Side-chain substitutions in a minibinder against glycine cleavage system protein H

The target is glycine cleavage system protein H from Paenibacillus.

Target sequence: MKDHEETIEESVELESDAMYWIRDEGTHAVIGLTEAALERWGMILFIELPEVGVILTEGEYMGLVETAEREIDVFAPMSGKVSSVNLLLERSTELLYMSPTGKGWLIRVEK

Starting binder sequence: RRLGERPTPPELALRMFERFREDNPGLSEEEAFRQFFEKFKKLFARFMGKTIEEAYRELRRARFQ

Predicted structure:
């Protein structure tokens, strides 16, 4: 007997207009920026992310995106403890555009 | 983060191009640039505050000159 009910993969914002995507990996989740966020926010030149070990509460400020036009606050789309951070983005924000759901992830959190 | 390491929009676009080339090694550099620009032309025009044609010329100049 399968005990999994249909699991809704959560993002803070729905579908095509959501700014963040969340990939549920059981005890952990991976968080990234949707293509909609990339289109709305403009070209991201720099991104500041929380450190490993930081405990986040949903809706809490967790980082900063600097674009060609302005700075944008990034807020946690779910609660969790930061277990890893994508350090490649310190020097390679092009990954956000070239691989938004793959190499362009932001953080992984432990639920 | 590190001070003074923020790319300009054209510099970031060229880094995207380098990644595109890595993902498409069978294309000549000229063919890769044209396909790359076609894929992202609206993004670059918007970011650079220019027409698509102007963005193309600027990025091409930056890469091949």
């Amino acid at each position: 007997m399968k005990d999994h009910e249909e699991t809704i993969e959560e993002s803070v914002e729905l579908e095509s207009d959501a700014m963040y995507w969340i990939r549920d990996e059981g005890t952990h989740a991976v968080i990234g920026l949707t293509e909609a966020a990339l289109e709305r926010w403009g070209m991201i030149l720099f991104i500041e992310l929380p450190e490993v070990g930081v405990i986040l509460t949903e809706g809490e400020y967790m980082g900063l995106v600097e674009t060609a036009e302005r700075e944008i606050d990034v807020f946690a789309p779910m609660s969790g403890k930061v277990s890893s951070v994508n350090l490649l983005l310190e020097r390679s924000t092009e990954l956000l555009y070239m691989s938004p759901t793959g190499k362009g992830w932001l953080i992984r959190v432990e639920k | 983060r590190r001070l003074g390491e923020r790319p300009t929009p054209p510099e970031l676009a060229l880094r995207m191009f380098e990644r595109f080339r890595e993902d498409n090694p069978g294309l000549s550099e000229e063919e890769a640039f044209r396909q790359f620009f076609e894929k992202f032309k609206k993004l670059f025009a918007r970011f650079m505050g220019k027409t698509i044609e102007e963005a193309y010329r600027e990025l091409r100049r930056a890469r091949f000159q």

All structures and binding outcomes described here are computed predictions, and none has been measured.

The first mutant makes two substitutions in the binder's first helix, Pro9→Ser and Met16→Asp. Pro9 only grazes the target's Met43, Leu45 and Ala68, while Met16 rests against the target's Glu94, Tyr97 and Met98. The pair is predicted to weaken binding greatly, so the starting design stays. The mutant has no reliable bound structure from which to read contacts. A plausible reason is that aspartate brings a negative charge into a largely nonpolar patch beside a glutamate, though losing the proline may also matter.

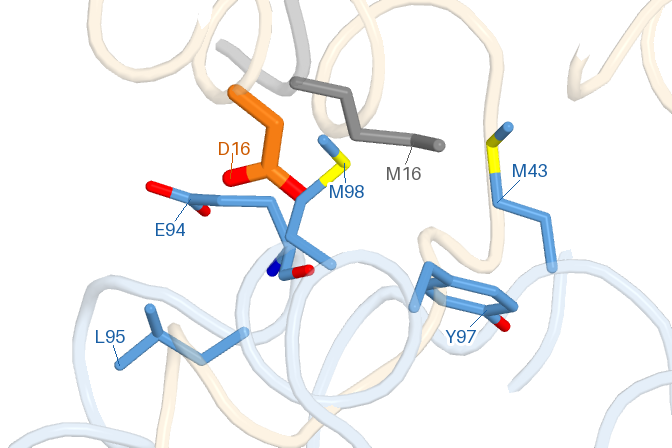
Met16→Asp, with the mutant laid onto the earlier design's pose, showing the old side chain in gray, the new one in orange and target residues including Glu94, Tyr97 and Met98 in blue. The close-ups each come from a single predicted structure, whose polar contacts are dashed; the description keeps to bonds found in a majority of the models.

One turn along the same helix, Phe20→Val replaces a ring that touches the target's Met98. This mutant is predicted to bind more weakly and is set aside. Its placement on the target is uncertain, but valine is probably too short to cover the methionine as the ring does.

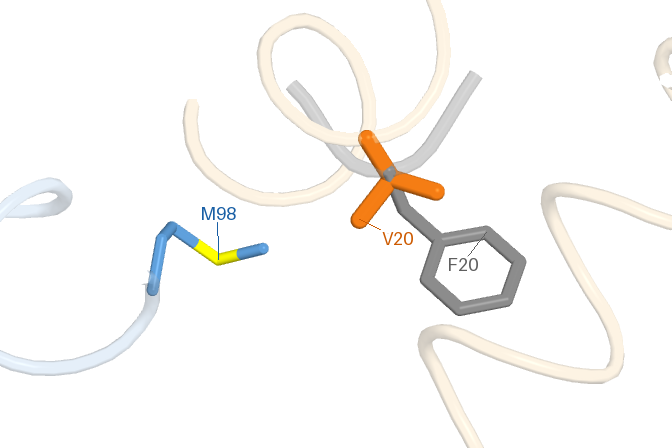
Phe20→Val beside the target's Met98.

Arg15→Ala shortens a first-helix residue that hydrogen-bonds to the backbone of the target's Arg91 and leans on its Glu94. The substitution is predicted to strengthen binding, making this the best design so far. Ala15 gives up the hydrogen bond but still touches Glu94. That bond may not repay the cost of holding a long, flexible side chain in place, and alanine also suits a helix well.

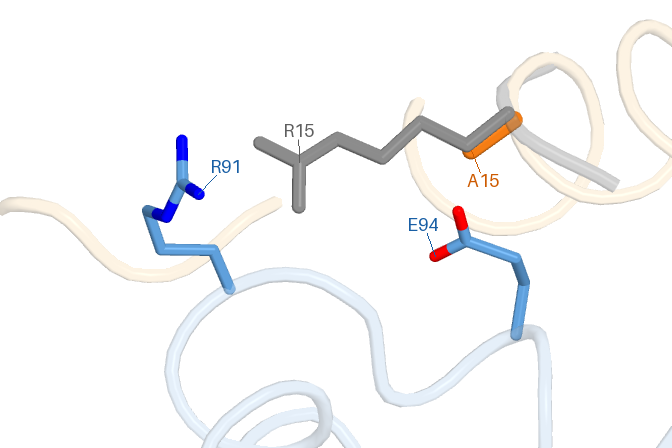
Arg15→Ala with the target's Arg91 and Glu94.

With Ala15 carried forward, Met16→Ile changes the binder residue lying against the target's Glu94, Tyr97 and Met98. Weaker binding is predicted, and methionine stays. Isoleucine reaches the same target residues, so the contacts alone do not explain the loss. It branches close to the backbone and may follow this surface less well than a flexible, unbranched chain.

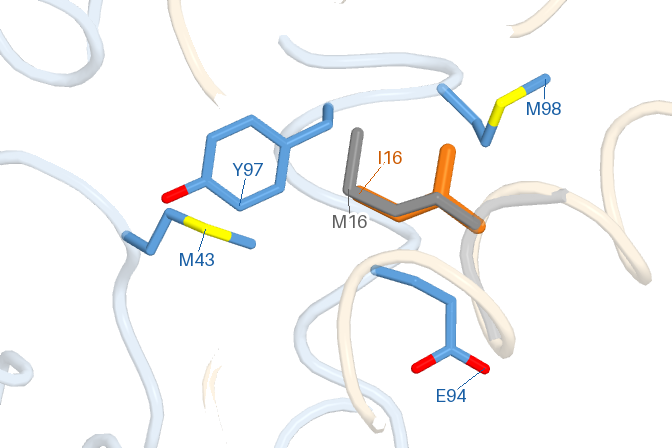
Met16→Ile among the target's Met43, Glu94, Tyr97 and Met98.

The next mutant combines Ala13→Phe in the first helix with Phe47→Ile in the second. Ala13 just brushes the target's Met43, and Phe47 lies over its Gly42, Met43 and Glu69. Together they are predicted to weaken binding sharply, and neither is kept. No dependable model of the complex emerges. A large ring at position 13 could crowd Met43, or a branched residue could fit poorly at 47, but the two effects cannot be separated.

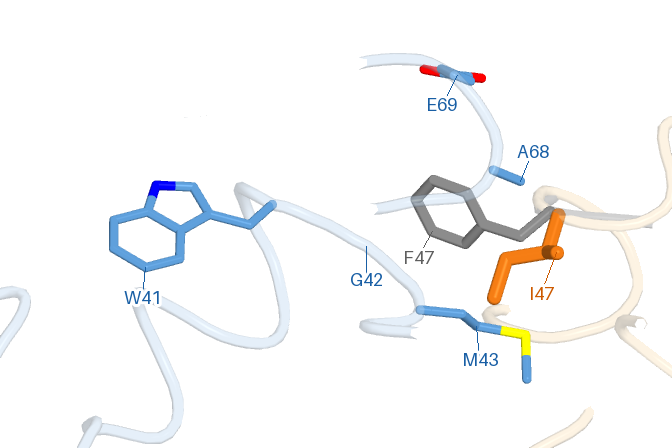
Phe47→Ile near the target's Gly42, Met43 and Glu69, with the mutant laid onto the earlier design's pose.

Phe20→Val now returns in the design carrying Ala15, again removing the ring that meets the target's Met98. This time the mutant is predicted to bind much more weakly than the best design so far. It again lacks a trustworthy bound position. A loss in both backgrounds suggests that position 20 needs more nonpolar reach than valine offers.

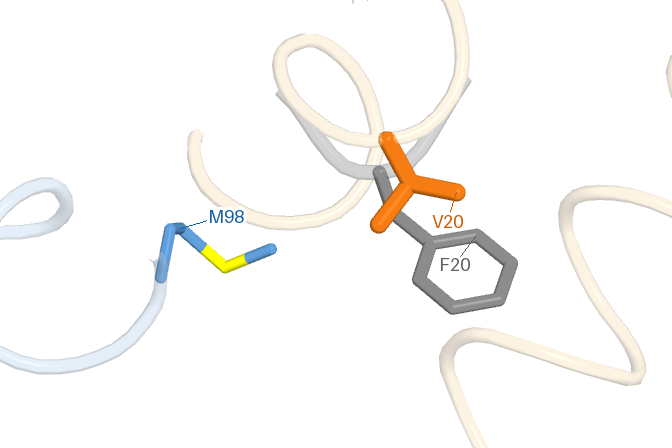
Phe20→Val and the target's Met98.

Arg6→Glu and Leu12→Phe come together. Arg6, in the loop before the binder's first helix, lies against the target's Phe46 and forms a salt bridge with its Glu66. Leu12, in that helix, touches the target's Met43, Leu45 and Glu94. The mutant is predicted to bind more weakly and is dropped. Glu6 puts a negative charge near Glu66, while Phe12 keeps Met43 and Glu94 but trades Leu45 for the target's Thr93. The binder's Phe47 also loses touch with the target's Glu69. Charge repulsion and a poorer fit at position 12 are both plausible causes.

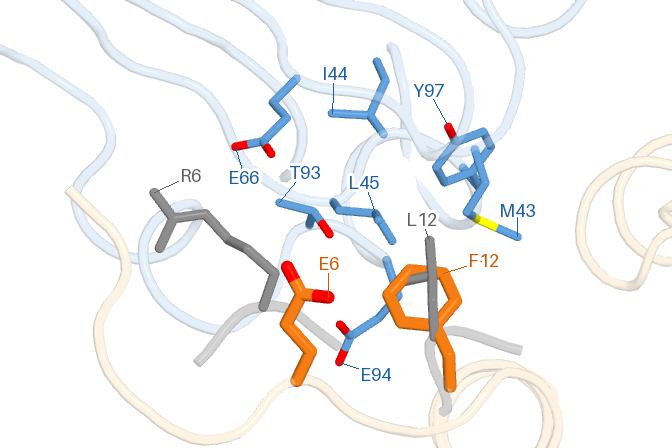
Leu12→Phe and Arg6→Glu with target residues including Met43, Leu45, Glu66, Thr93 and Glu94.

Near the binder's N-terminus, Arg2→Tyr alters a loop residue that has no lasting contact with the target in the best design so far. Predicted binding is essentially unchanged, so arginine remains. Tyr2 does settle against the target's Phe46, but a contact from a presumably mobile tail may add little.

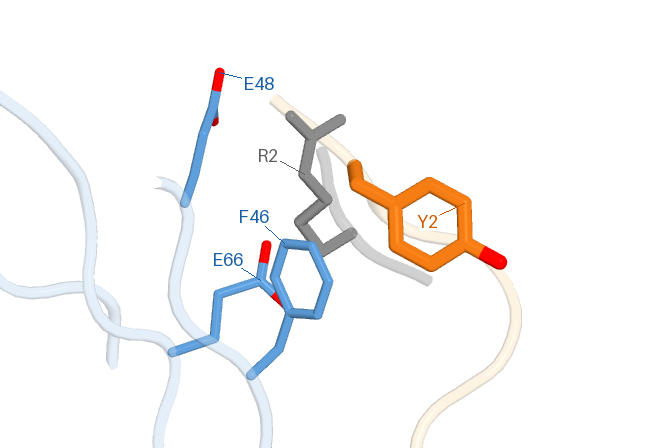
Arg2→Tyr near the target's Phe46, Glu48 and Glu66.

Back in the first helix, Arg19→Val replaces a residue that touches the target's Glu94, Leu95 and Met98, with a salt bridge to Glu94 and a hydrogen bond to the target's Ser92. The mutant is predicted to bind much more tightly and becomes the best design so far. Val19 touches only Met98, and the binder's Phe47 loses its contact with the target's Glu69, so added contacts cannot account for the gain. Exposed polar interactions compete with water and often yield little. A compact nonpolar group may cover the methionine without the cost of stripping water from a charge.

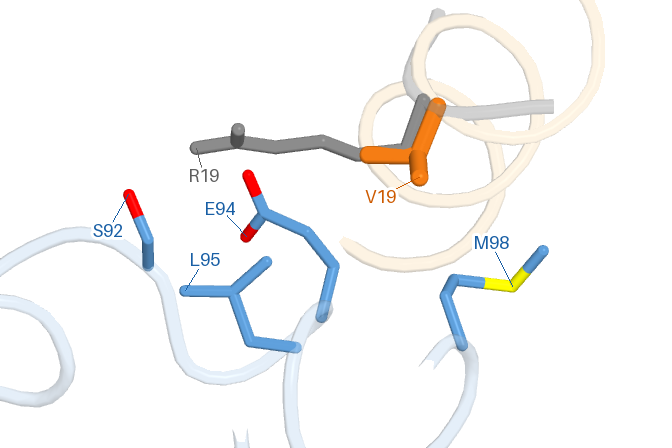
Arg19→Val with the target's Ser92, Glu94, Leu95 and Met98.

On the design with Ala15 and Val19, Leu12→Arg is paired with Met16→Phe. Leu12 sits against the target's Met43, Leu45 and Glu94, and Met16 against its Glu94, Tyr97 and Met98. The prediction is far weaker binding, and both are discarded. Arg12 hydrogen-bonds to the target's Thr93 and Leu45 backbone, Phe16 adds Met43 to the old contacts, and the binder's Arg46 gains a salt bridge to the target's Glu69. However, the binder's Pro7, Ala15 and Phe47 part from the target's Leu45, Glu94 and Gly42, respectively. The larger side chains may push the surrounding interface out of its close fit.

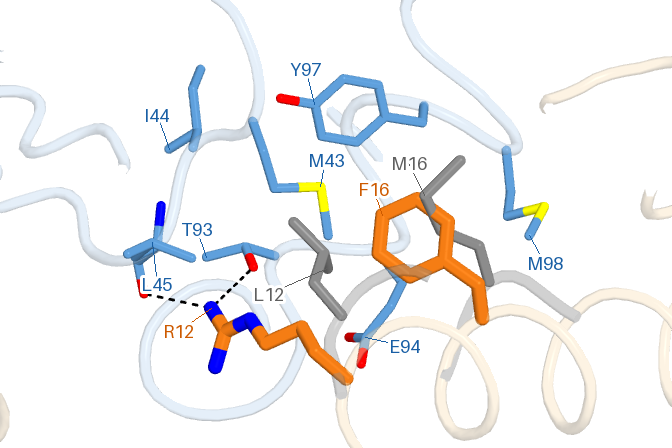
Leu12→Arg and Met16→Phe among target residues including Met43, Leu45, Thr93, Glu94, Tyr97 and Met98.

Another mutant joins Arg1→Met with Ala15→Arg. Arg1, at the tip of the binder's loop, makes only glancing contact with the target's Glu66, and Ala15 touches its Glu94. These substitutions are predicted to weaken binding and are not kept. Met1 finds no stable partner, while Arg15 regains its hydrogen bond to the backbone of the target's Arg91. The result agrees with the earlier preference for alanine at 15, although position 1 could also contribute.

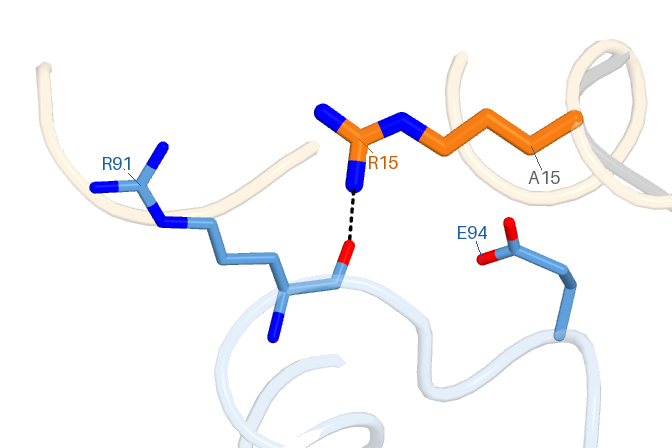
Ala15→Arg beside the target's Arg91 and Glu94.

Arg6→Leu, on its own, replaces the loop residue that rests on the target's Phe46 and pairs with its Glu66. This mutant is predicted to bind more weakly, so Arg6 stays. Leucine keeps the Phe46 contact but cannot form a salt bridge. The binder's Arg2 pairs with Glu66 instead, apparently without making up the difference. Arginine probably suits position 6 because it serves both the aromatic ring and the neighboring acid.

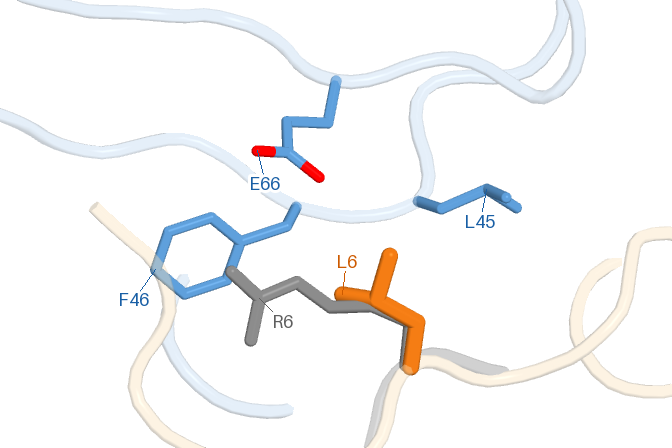
Arg6→Leu with the target's Leu45, Phe46 and Glu66.

Next come Leu3→Pro in the loop and Phe47→Ala in the second helix. Leu3 hardly reaches the target's Glu66, while Phe47 covers its Gly42 and Met43. The pair is predicted to strengthen binding greatly, and both enter the best design so far. Pro3 has no persistent target contact, and Ala47 touches just Met43. Elsewhere, the binder's Phe40 now meets the target's Tyr97, and the binder's Arg46 lies against the target's Glu69 in a salt bridge. Removing the ring may let the second helix settle closer, and proline may stiffen the loop, but neither substitution is tested alone.

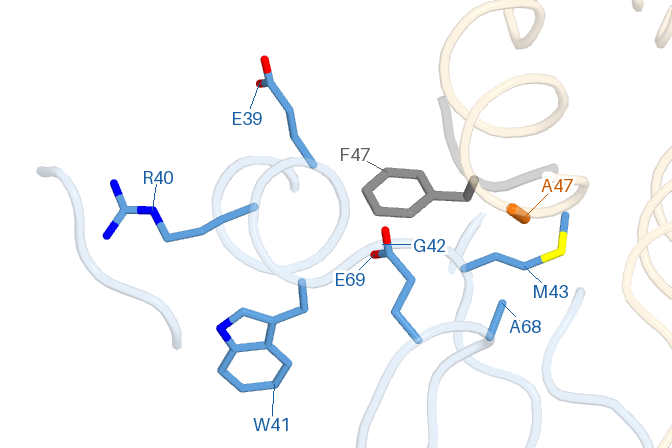
Phe47→Ala near target residues including Gly42, Met43 and Glu69.

In this new background, Ala15→Arg is tried by itself, replacing the small side chain that touches the target's Glu94. It is predicted to leave binding about the same, and alanine is retained. Arg15 keeps the Glu94 contact and once more hydrogen-bonds to the backbone of the target's Arg91. Alanine's advantage thus seems to depend on the rest of the binder, though in no background does that hydrogen bond come with a predicted gain.

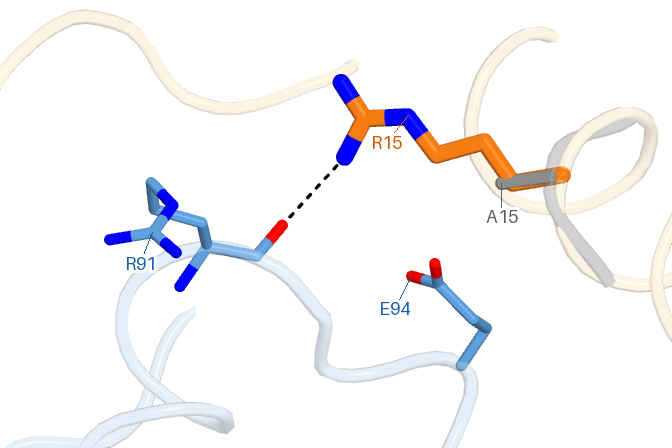
Ala15→Arg with the target's Arg91 and Glu94.

Leu12→Tyr and Phe20→Tyr both fall in the first helix, where Leu12 contacts the target's Met43, Leu45 and Glu94 and Phe20 its Met98. The mutant is predicted to bind far more weakly and is set aside. Tyr12 reaches further, adding the target's Ile44, Thr93 and Tyr97, with hydrogen bonds to the Thr93 side chain and the backbones of Ile44, Thr93 and Glu94. Tyr20 still touches Met98. Meanwhile, the binder's Pro9, Ala15 and Met16 lose the target's Leu45, Glu94 and Met98, respectively. Extra bulk at 12 may wedge the helix away, and burying either new hydroxyl could be costly.

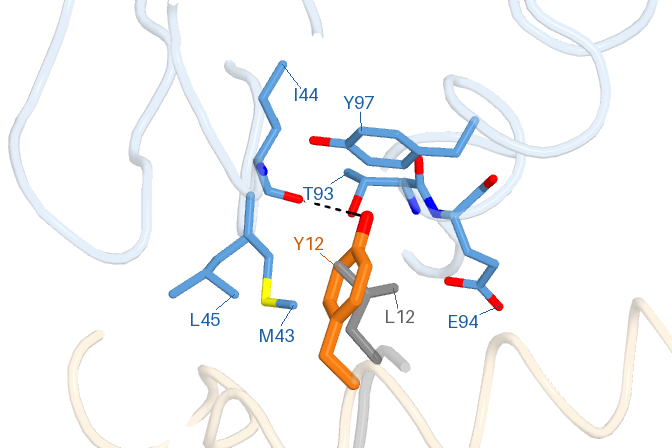
Leu12→Tyr among the target's Met43, Ile44, Leu45, Thr93, Glu94 and Tyr97.

In the second helix, Phe40→Leu accompanies Arg46→His. Phe40 touches the target's Tyr97 and Met98, while Arg46 hydrogen-bonds to the backbone of the target's Glu39 and Arg40 and forms a salt bridge with its Glu69. Binding is predicted to weaken, so both original residues stay. Leu40 makes no consistent target contact. His46 touches and hydrogen-bonds to Glu69, but the salt bridge and backbone bonds are gone. Both replacements may simply lack the reach, and histidine is also mostly uncharged at neutral pH.

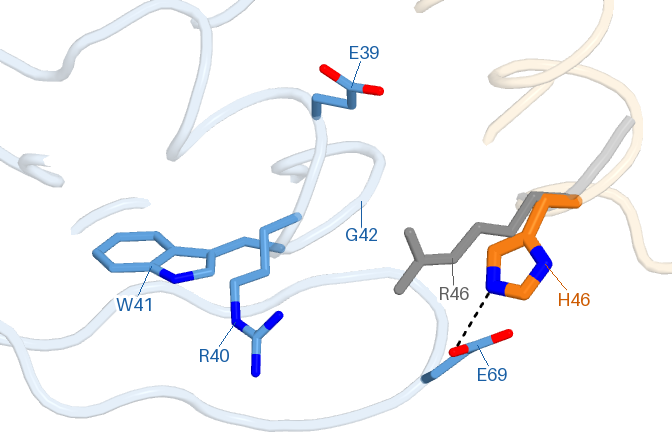
Arg46→His near target residues including Glu39, Arg40 and Glu69.

Val19→Ile adds one carbon to a first-helix side chain that touches the target's Met98. Predicted binding is much the same, and valine stays. Ile19 reaches the target's Glu94 as well as Met98, while the binder's Arg6 lies less snugly against the target's Glu66. Position 19 appears to accept either branched nonpolar residue.

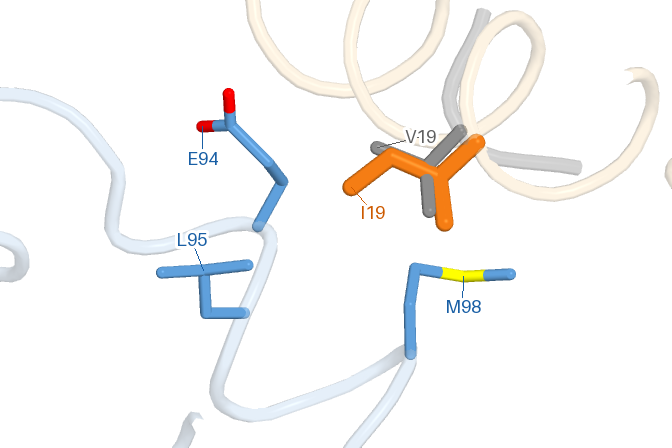
Val19→Ile with the target's Glu94, Leu95 and Met98.

Arg1→Leu replaces the binder's first residue, which in the best design so far forms a salt bridge with the target's Glu71. The mutant is predicted to bind about as tightly and is not adopted. Leu1 loses the salt bridge and only skims the target's Arg91, suggesting that a charge pair at the free end of the chain contributes little.

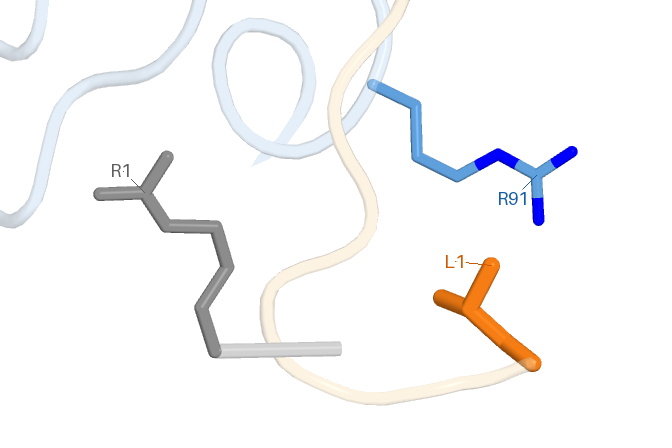
Arg1→Leu near the target's Arg91, with the old binder laid onto the new pose.

The best design overall carries Leu3→Pro, Arg15→Ala, Arg19→Val and Phe47→Ala. It is predicted to bind much more tightly than the starting design, and its interface is modelled with confidence.

Final binder sequence: RRPGERPTPPELALAMFEVFREDNPGLSEEEAFRQFFEKFKKLFARAMGKTIEEAYRELRRARFQ

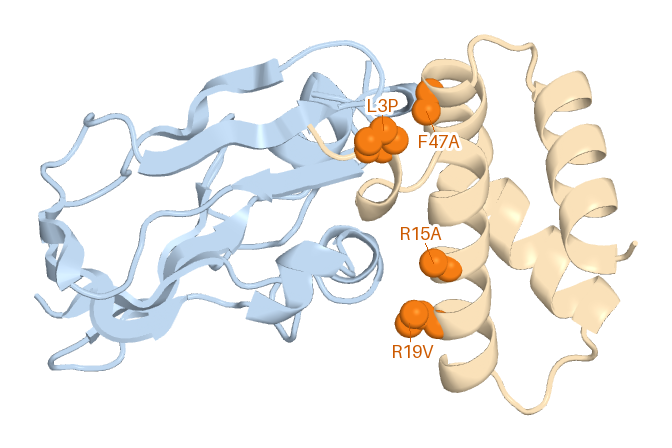
The whole final complex, with the target in pale blue, the binder in pale orange and the side chains that differ from the start as orange spheres.

The predictions favor a binder that lays well-sized nonpolar side chains over the target's Met43, Leu45, Tyr97 and Met98. In the binder's first helix, that means leucine at 12, flexible methionine at 16, valine or isoleucine at 19 and phenylalanine at 20, with alanine sufficient at 15. In the second helix, the favored design has Phe40 and a small residue at 47, though the evidence for both, as for Leu12, comes from paired substitutions. The binder's Pro9, Leu43 and Phe44 complete this surface, but none is tested alone. At the edges, the predictions favor arginine at 6, facing the target's Phe46 and Glu66, and probably at 46, facing its Glu69 and the backbone of its Glu39 and Arg40. Binder positions 1 and 2 appear tolerant.

The predictions argue against isoleucine at 16, arginine at 19, valine at 20 and removing the positive charge at 6. With less certainty, they also disfavor larger side chains at 12 and 13, and an acid or a ring at 16. On this target, extra hydrogen bonds are a poor guide to predicted affinity, especially when the residue making them appears to disturb the nonpolar fit of its neighbors.